User: How can a nanobody grip a site that mixes hydrophobic helix side chains with arginines and an acidic loop? The target is an antibiotic biosynthesis monooxygenase from Actinomycetes, possibly one domain of it.

Target sequence: MLLVCRFATTPDLLARARTALELLTTADGCLGGELGRSVDEPDRWVLTVRFASVDAYRRALSPFPVREHVVPLLSEALADEPATFETLLRAKAGSVEQHESLRA

Starting nanobody: EVQLVESGGGLVQPGGSLRLSCAASGFTVSDYTMAWFRQAPGKEREGVSGIMVFAGITYYADSVKGRFTISSDNAKNTVYLQMNSLRPEDTAVYYCARAASDLTISLRAEYYDYWGKGTLVTVSS

Backbone model:
């Protein structure tokens, strides 16, 4: 499960994303995340967070600190592109793991 | 049977407010992403606002940010759109929609599989 949220530059985006990453990556089944800025469009940012499963993603959104600090940030994401993806391939150190799609 | 019934549309002056309601039956709104779309005469249907009800994540088209608020009342199985500071360009038929997945964070119409019949909002002097 991949969360890929895109943002326009807003005040305190970096600080709010730091808090979100700290909270989400503490959740069981969160595999990590990153905040990046586009090299081509300096007003465009991306937050990525990886989860072991859809259930891990849903559980990560339940705690009160996440609802208080993370949900408002995610609600500012640009909604014109998809933000949630099932993981089909995962690789580390040259080893590729394939996952079955929940879709045909 | 999945049904979505919009209400609360009407005629309002510029600067006015309306609250739209979407009463859902045949499913529980907290299990899905719900959204409002609108279609003005001669234009394509466009996304207005959405809510991933389980998580409370909300999103808005740029044209309505700061003026419109989406919310849900899970006990009533109902989604609302509070529309403030209305403008003539907000005139449209407003549709309630349910996404195929509770994971949807998008205002693209192709991700929504059930639609209401719509309620007309007219903003005019």
């Amino acid at each position: 499960m991949l969360l890929v949220c895109r943002f326009a530059t807003t005040p305190d985006l970096l600080a709010r994303a730091r808090t979100a990453l700290e909270l989400l990556t503490t959740a069981d089944g969160c595999l990590g995340g990153e905040l990046g800025r586009s090299v081509d469009e300096p007003d465009r940012w991306v937050l990525t967070v990886r989860f072991a499963s859809v259930d891990a993603y849903r559980r990560a959104l339940s705690p009160f600190p996440v609802r208080e600090h993370v949900v408002p940030l995610l609600s500012e994401a640009l909604a014109d592109e998809p933000a949630t993806f099932e993981t089909l391939l995962r690789a580390k150190a040259g080893s590729v793991e394939q996952h079955e799609s929940l879709r045909a | 049977e999945v049904q979505l019934v919009e209400s609360g549309g009407g005629l309002v002056q510029p600067g006015g407010s309306l609250r739209l309601s979407c009463a859902a039956s045949g499913f529980t709104v907290s299990d899905y992403t719900m959204a409002w779309f609108r279609q003005a005469p001669g234009k394509e249907r466009e996304g207005v606002s959405g809510i991933m009800v389980f998580a409370g994540i909300t999103y808005y088209a740029d044209s309505v940010k700061g003026r419109f608020t989406i919310s849900s009342d899970n006990a009533k199985n109902t989604v609302y759109l509070q529309m403030n500071s209305l403008r003539p360009e907000d005139t449209a038929v407003y549709y309630c929609a349910r996404a195929a997945s509770d994971l949807t964070i998008s205002l693209r119409a192709e991700y929504y599989d059930y639609w209401g019949k719509g309620t007309l909002v007219t903003v005019s002097s």

Model: It has to cover nonpolar surface while finding partners for the polar groups it buries. All structures and outcomes here come from computation, with nothing measured at the bench. Residues are numbered sequentially along each chain, without an antibody numbering scheme. Each mutant is compared with its parent, the best design so far.

User: What does F54Y/T58G/D102I do to the nanobody?

Model: In CDR2, F54 rests against target R58 and makes a backbone hydrogen bond to target R67, while T58 makes one to target S75. In CDR3, D102 forms a salt bridge with target R58. The combination is predicted to be deleterious, so the parent stays. The mutant cannot be placed reliably on the target. Losing the charge pair or loosening the backbone with glycine could be responsible, but the effects cannot be separated.

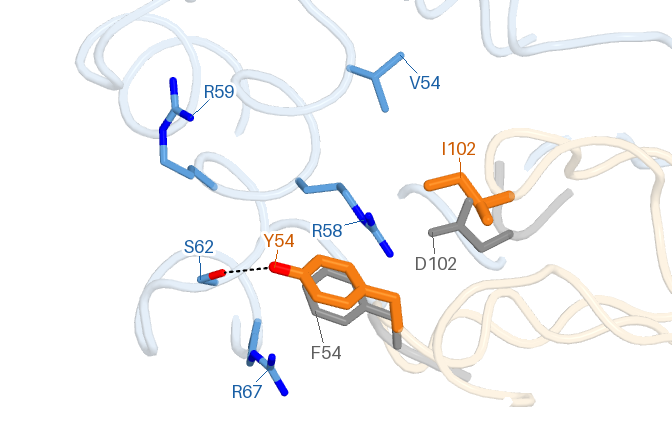
F54Y and D102I near target R58 and R67, with old side chains in gray, new ones in orange and target residues in blue. Dashes in these pictures mark polar contacts in a single prediction; some don't hold up in repeat predictions, and the text doesn't count them.

User: What about D102E alone?

Model: Binder D102 pairs with target R58. Lengthening it is predicted to be neutral, and the parent is kept. Glutamate makes the same salt bridge, suggesting that either acid can reach the flexible arginine.

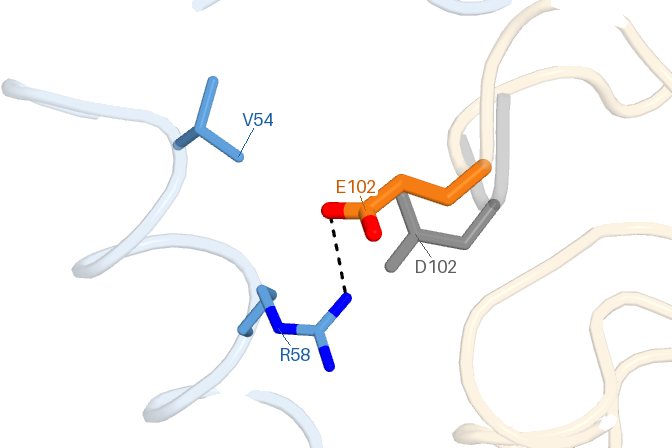
D102E beside target V54 and R58.

User: And A55L?

Model: A55 in CDR2 only grazes target L61, R67 and V71. With leucine the modelled interaction gets weaker, so alanine stays. No dependable bound arrangement emerges, though a plausible inference is that there is too little room for the larger side chain.

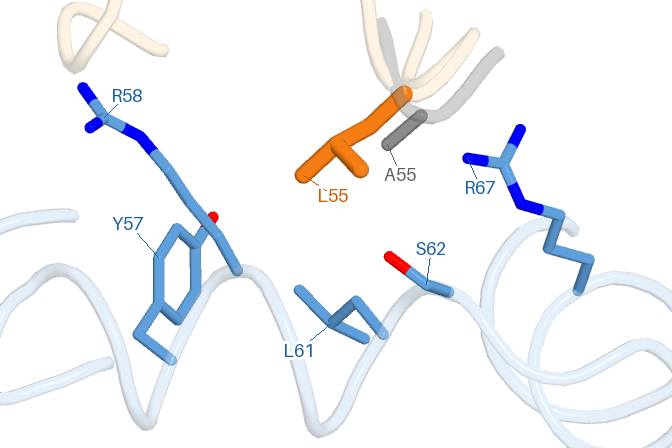
A55L with target Y57, R58, L61, S62 and R67.

User: How does V53A/T58I/R108P fare?

Model: Binder V53 has no lasting target contact, T58 has its backbone bond to target S75, and R108 in CDR3 lies against target D80 and pairs with target E81. The predicted effect is negligible, and the set is not adopted. A53 makes no stable contact either, I58 keeps the backbone bond, and P108 still meets target D80 but loses the salt bridge. That bridge may be dispensable, unless the other mutations compensate.

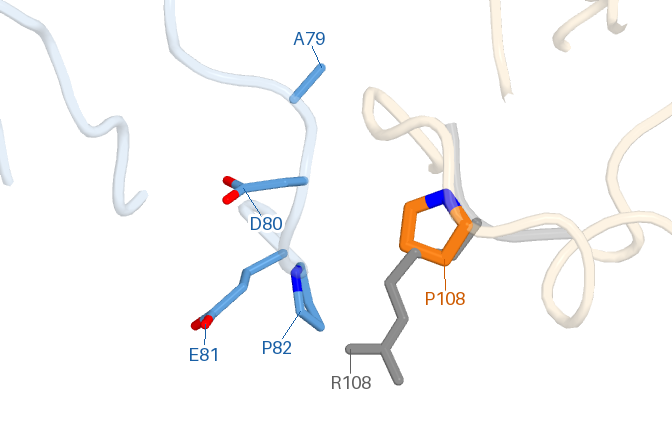
R108P beside target A79, D80, E81 and P82.

User: What happens with M52Y?

Model: M52 in CDR2 brushes target Y57. The modelled interaction gets much stronger, and this mutant becomes the parent. Y52 itself makes only light contact with target Y57 and R58. Elsewhere, binder Y59 now meets target S75 and binder S106 hydrogen bonds to the backbone of target E81, while binder I57 loses target V71. The stiffer ring may settle the neighboring loops, but its own contacts do not explain so large a gain.

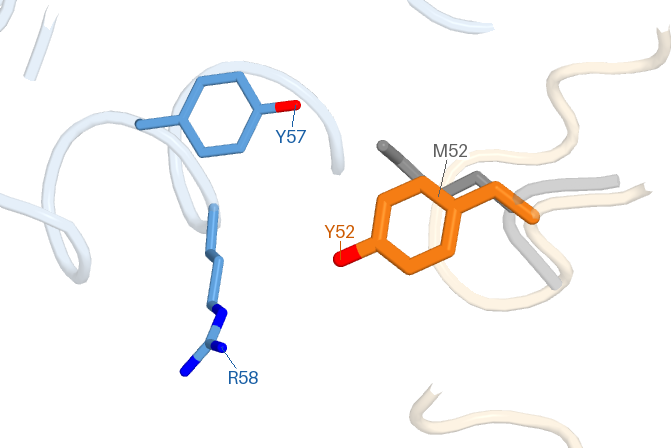
M52Y near target Y57 and R58.

User: What does D102E do in this parent?

Model: Binder D102 still pairs with target R58. The mutation is predicted to be neutral and is not kept. E102 preserves the bridge, so the two acids again appear equivalent.

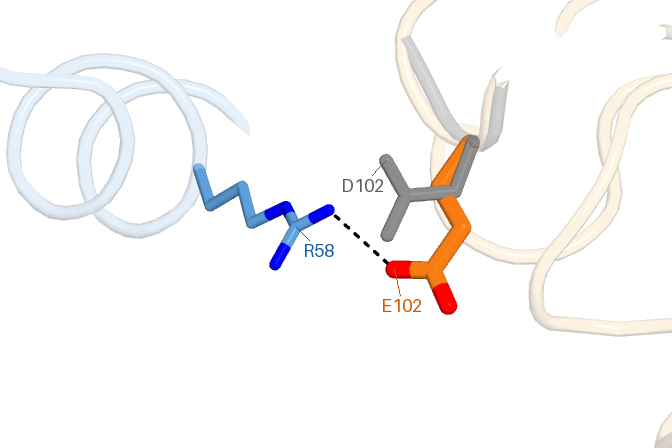
D102E with target R58.

User: How about I105R?

Model: I105 in CDR3 sits against A83 and T84 in a target loop. The predicted effect is strongly positive, and I105R joins M52Y in the parent. R105 still lies against target T84 and adds a hydrogen bond to target Y57. Binder I57 regains target V71, binder Y59 loses target S75, and the S106 bond moves from the backbone of target E81 to that of A79. Arginine probably suits this spot because its hydrocarbon stem preserves packing while its polar tip reaches the tyrosine.

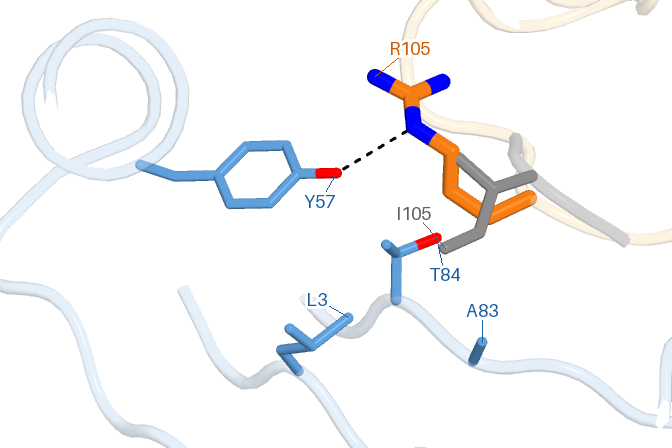
I105R among target L3, Y57, A83 and T84.

User: And D102E with that arginine in place?

Model: The partner of binder D102 remains target R58. The modelled interaction is essentially unchanged, so aspartate stays. E102 holds the salt bridge and binder R105 gains packing against target Y57, apparently too small an adjustment to matter.

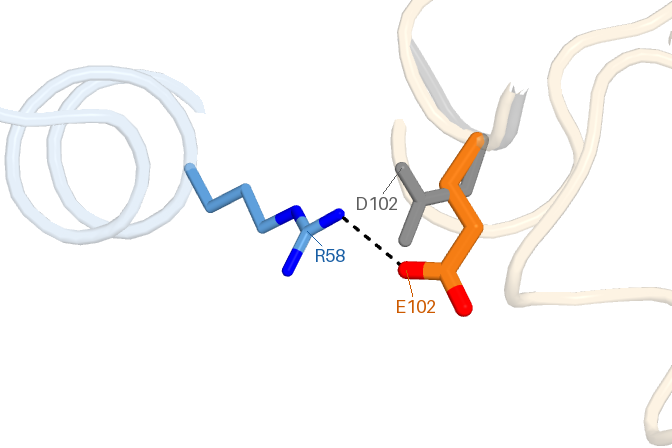
D102E next to target R58.

User: What does Y112F do?

Model: Y112 in CDR3 has no persistent contact with the target. Removing its hydroxyl is predicted to be neutral, and the parent stands. F112 finds no partner either, which probably explains the indifference.

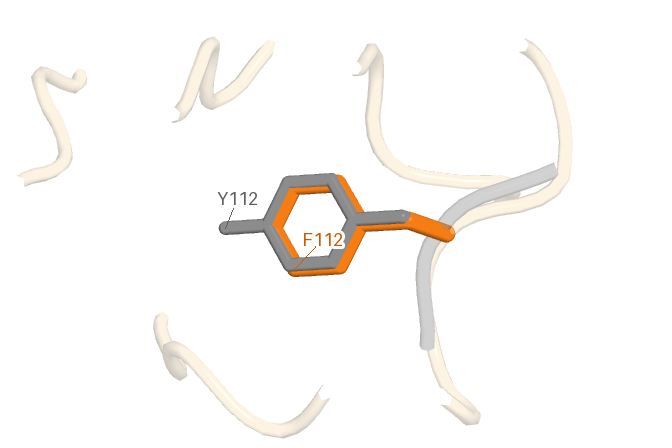
Y112F, with no target residue close enough to draw.

User: What about I57V?

Model: I57 in CDR2 nestles against V71, L74 and S75 on a helical part of the target. The predicted effect is negligible, and isoleucine is retained. Valine touches the same residues, suggesting that a slightly smaller branched hydrophobe covers this patch adequately.

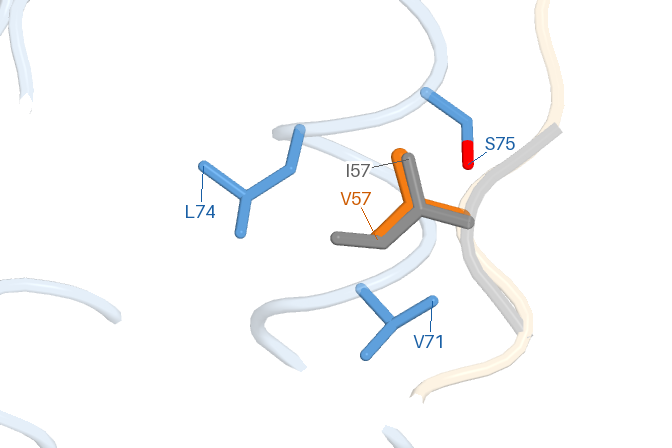
I57V with target V71, L74 and S75.

User: How does the charge reversal E110R fare?

Model: E110 in CDR3 does not consistently engage the target. The reversal is predicted to be neutral and is not carried forward. R110 is likewise unengaged, so its charge probably lies too far away to count.

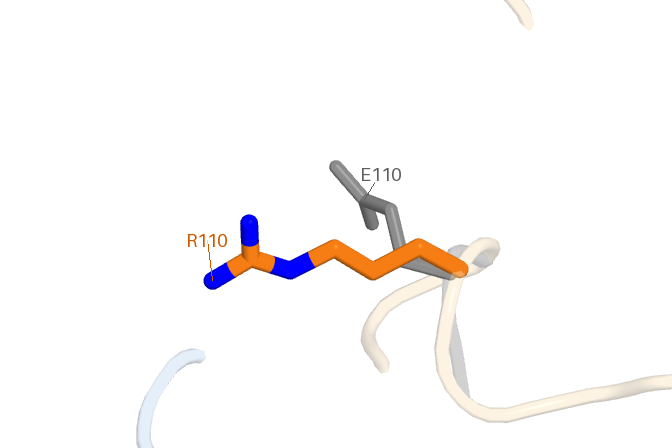
E110R, with no target residue near enough to show.

User: And F54W?

Model: Binder F54 leans on target R58 and has a backbone hydrogen bond to target R67. The modelled interaction holds about level, leaving the parent in place. W54 keeps that bond but rests against target S62 instead, perhaps trading one contact for another of similar worth.

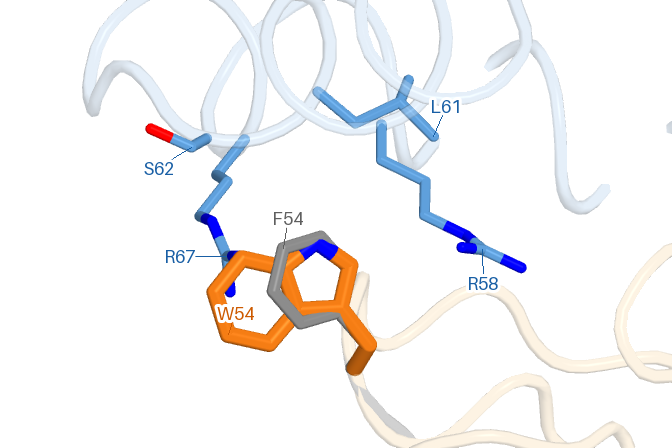
F54W among target R58, L61, S62 and R67.

User: What happens with I57G?

Model: Binder I57 covers target V71, L74 and S75. Glycine is predicted to be strongly deleterious and is rejected. The mutant has no trustworthy placement on the target. Unlike valine, glycine leaves no side chain to cover the hydrophobic patch, which is a likely cause, and it may also loosen CDR2.

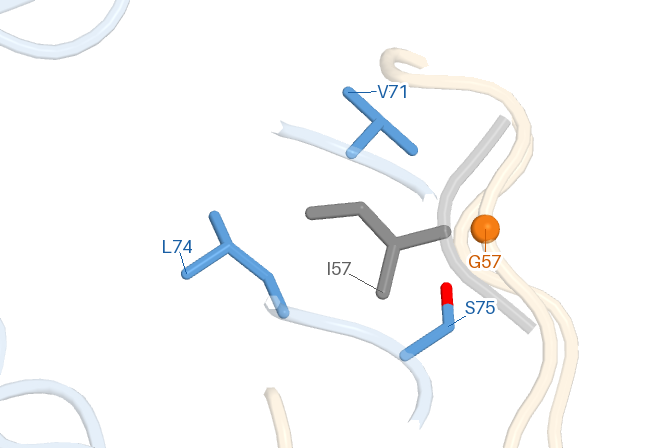
I57G beside target V71, L74 and S75.

User: How about T58W?

Model: Binder T58 makes a backbone hydrogen bond to target S75. The modelled interaction gets much weaker, so threonine stays. The bound structure is too uncertain to assign contacts. Since isoleucine keeps the bond in an earlier neutral combination, the bulk of tryptophan seems a likelier problem than the missing hydroxyl.

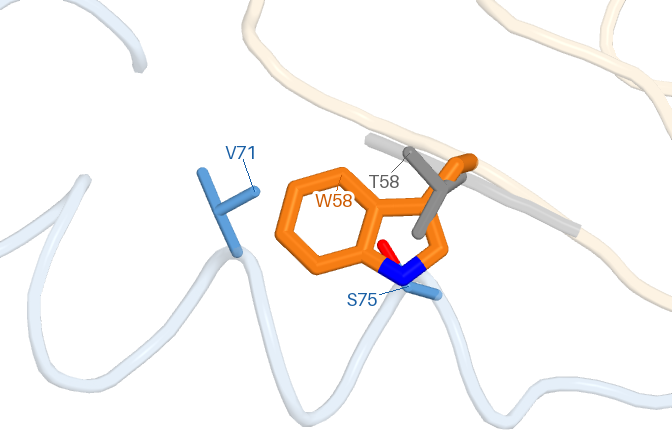
T58W near target V71 and S75.

User: What does L103Y do?

Model: L103 in CDR3 packs against target V54 and makes a backbone hydrogen bond to target T84. The predicted effect is strongly negative, and leucine is kept. Y103 retains both contacts and binder R105 picks up target A83, but binder S106 loses its bond to the backbone of target A79. The larger, more polar ring may shift CDR3, although these changes hardly explain the size of the loss.

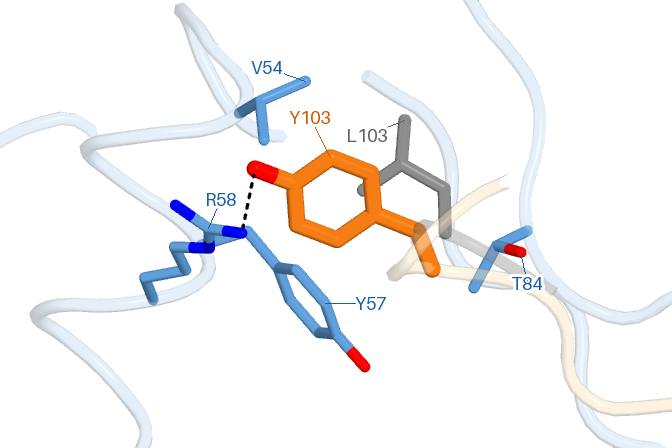
L103Y among target V54, Y57, R58 and T84.

User: What about V53A/S101D/D102E?

Model: Neither V53 in CDR2 nor S101 in CDR3 has a stable target contact, while D102 pairs with target R58. The combination is predicted to be beneficial, and all three mutations enter the parent. D101 forms a new salt bridge with target R103, E102 keeps the one to target R58, and A53 has no regular partner. Binder I57 loses target V71. The new charge pair is a plausible reason, given that D102E alone is neutral, but no mutant isolates S101D, so the credit belongs to the set.

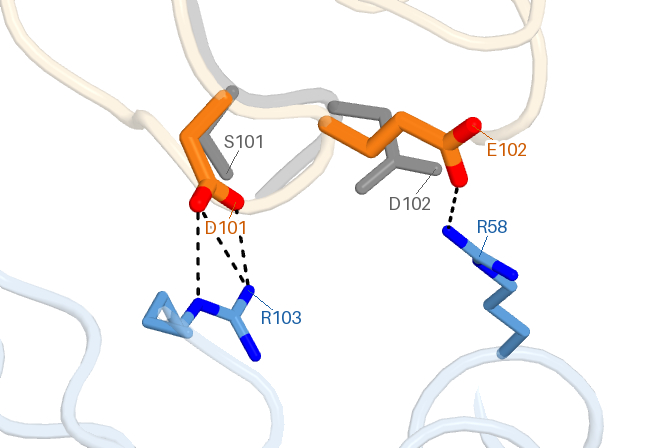
S101D and D102E with target R58 and R103.

User: And I57T?

Model: Binder I57 now lies against target L74 and S75. With threonine the modelled interaction gets far weaker, and the parent is unchanged. T57 touches the same residues, while binder Y111 loses its contact with target P82. Threonine resembles valine in shape, and valine is tolerated in the earlier parent, so the likely cost is placing a hydroxyl against nonpolar surface.

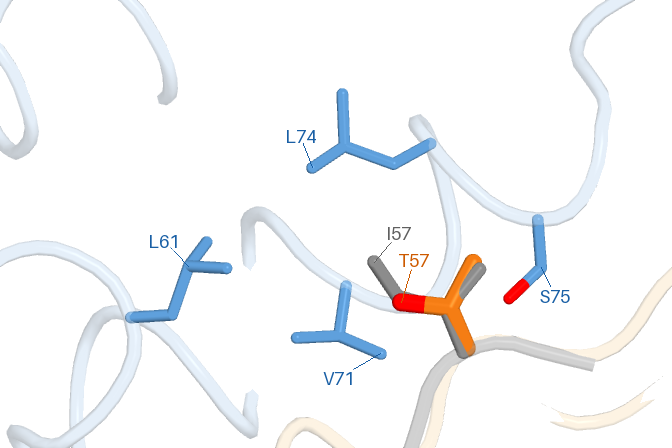
I57T among target L61, V71, L74 and S75.

User: Which design comes out best overall?

Model: It is M52Y/V53A/S101D/D102E/I105R, whose interface is confidently modelled and whose predicted interaction is far stronger than that of the starting nanobody.

Its sequence: EVQLVESGGGLVQPGGSLRLSCAASGFTVSDYTMAWFRQAPGKEREGVSGIYAFAGITYYADSVKGRFTISSDNAKNTVYLQMNSLRPEDTAVYYCARAADELTRSLRAEYYDYWGKGTLVTVSS

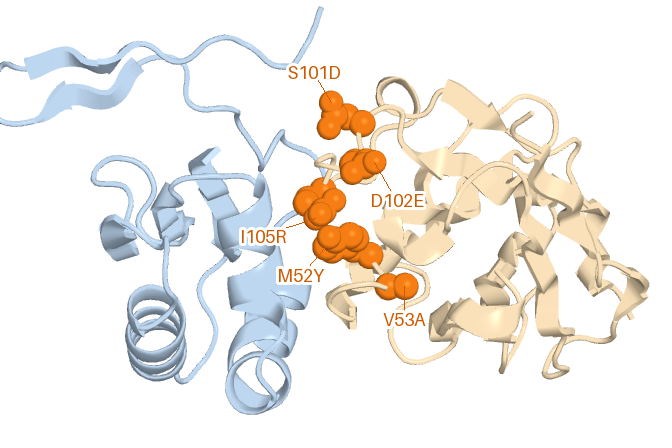
The whole final complex, with the target in pale blue, the binder in pale orange and side chains that differ from the start as orange spheres.

User: What does this target want from a binder?

Model: In CDR2, the predictions favor a branched hydrophobe at binder position 57, isoleucine or valine, against target L74 and S75. They prefer tyrosine to methionine at 52, despite its sparse contacts, and a small residue at 55 beside target L61. Either phenylalanine or tryptophan serves at 54. Binder positions 54 and 58 also supply backbone hydrogen bonds to target R67 and S75.

In CDR3, they favor leucine at 103 against target V54 and Y57, and arginine at 105 spanning target T84 and Y57. The best design sets acids at 101 and 102 opposite target R103 and R58, with either acid serving at 102 and the support for 101 coming only from a combination. Binder S106 and L107 hydrogen bond to the backbone of target A79, while binder Y59, R108 and Y111 cover target A79, D80 and P82, though no single mutation tests their worth.

The predictions argue against glycine or threonine at binder position 57, and against added bulk in the form of leucine at 55, tryptophan at 58 or tyrosine at 103.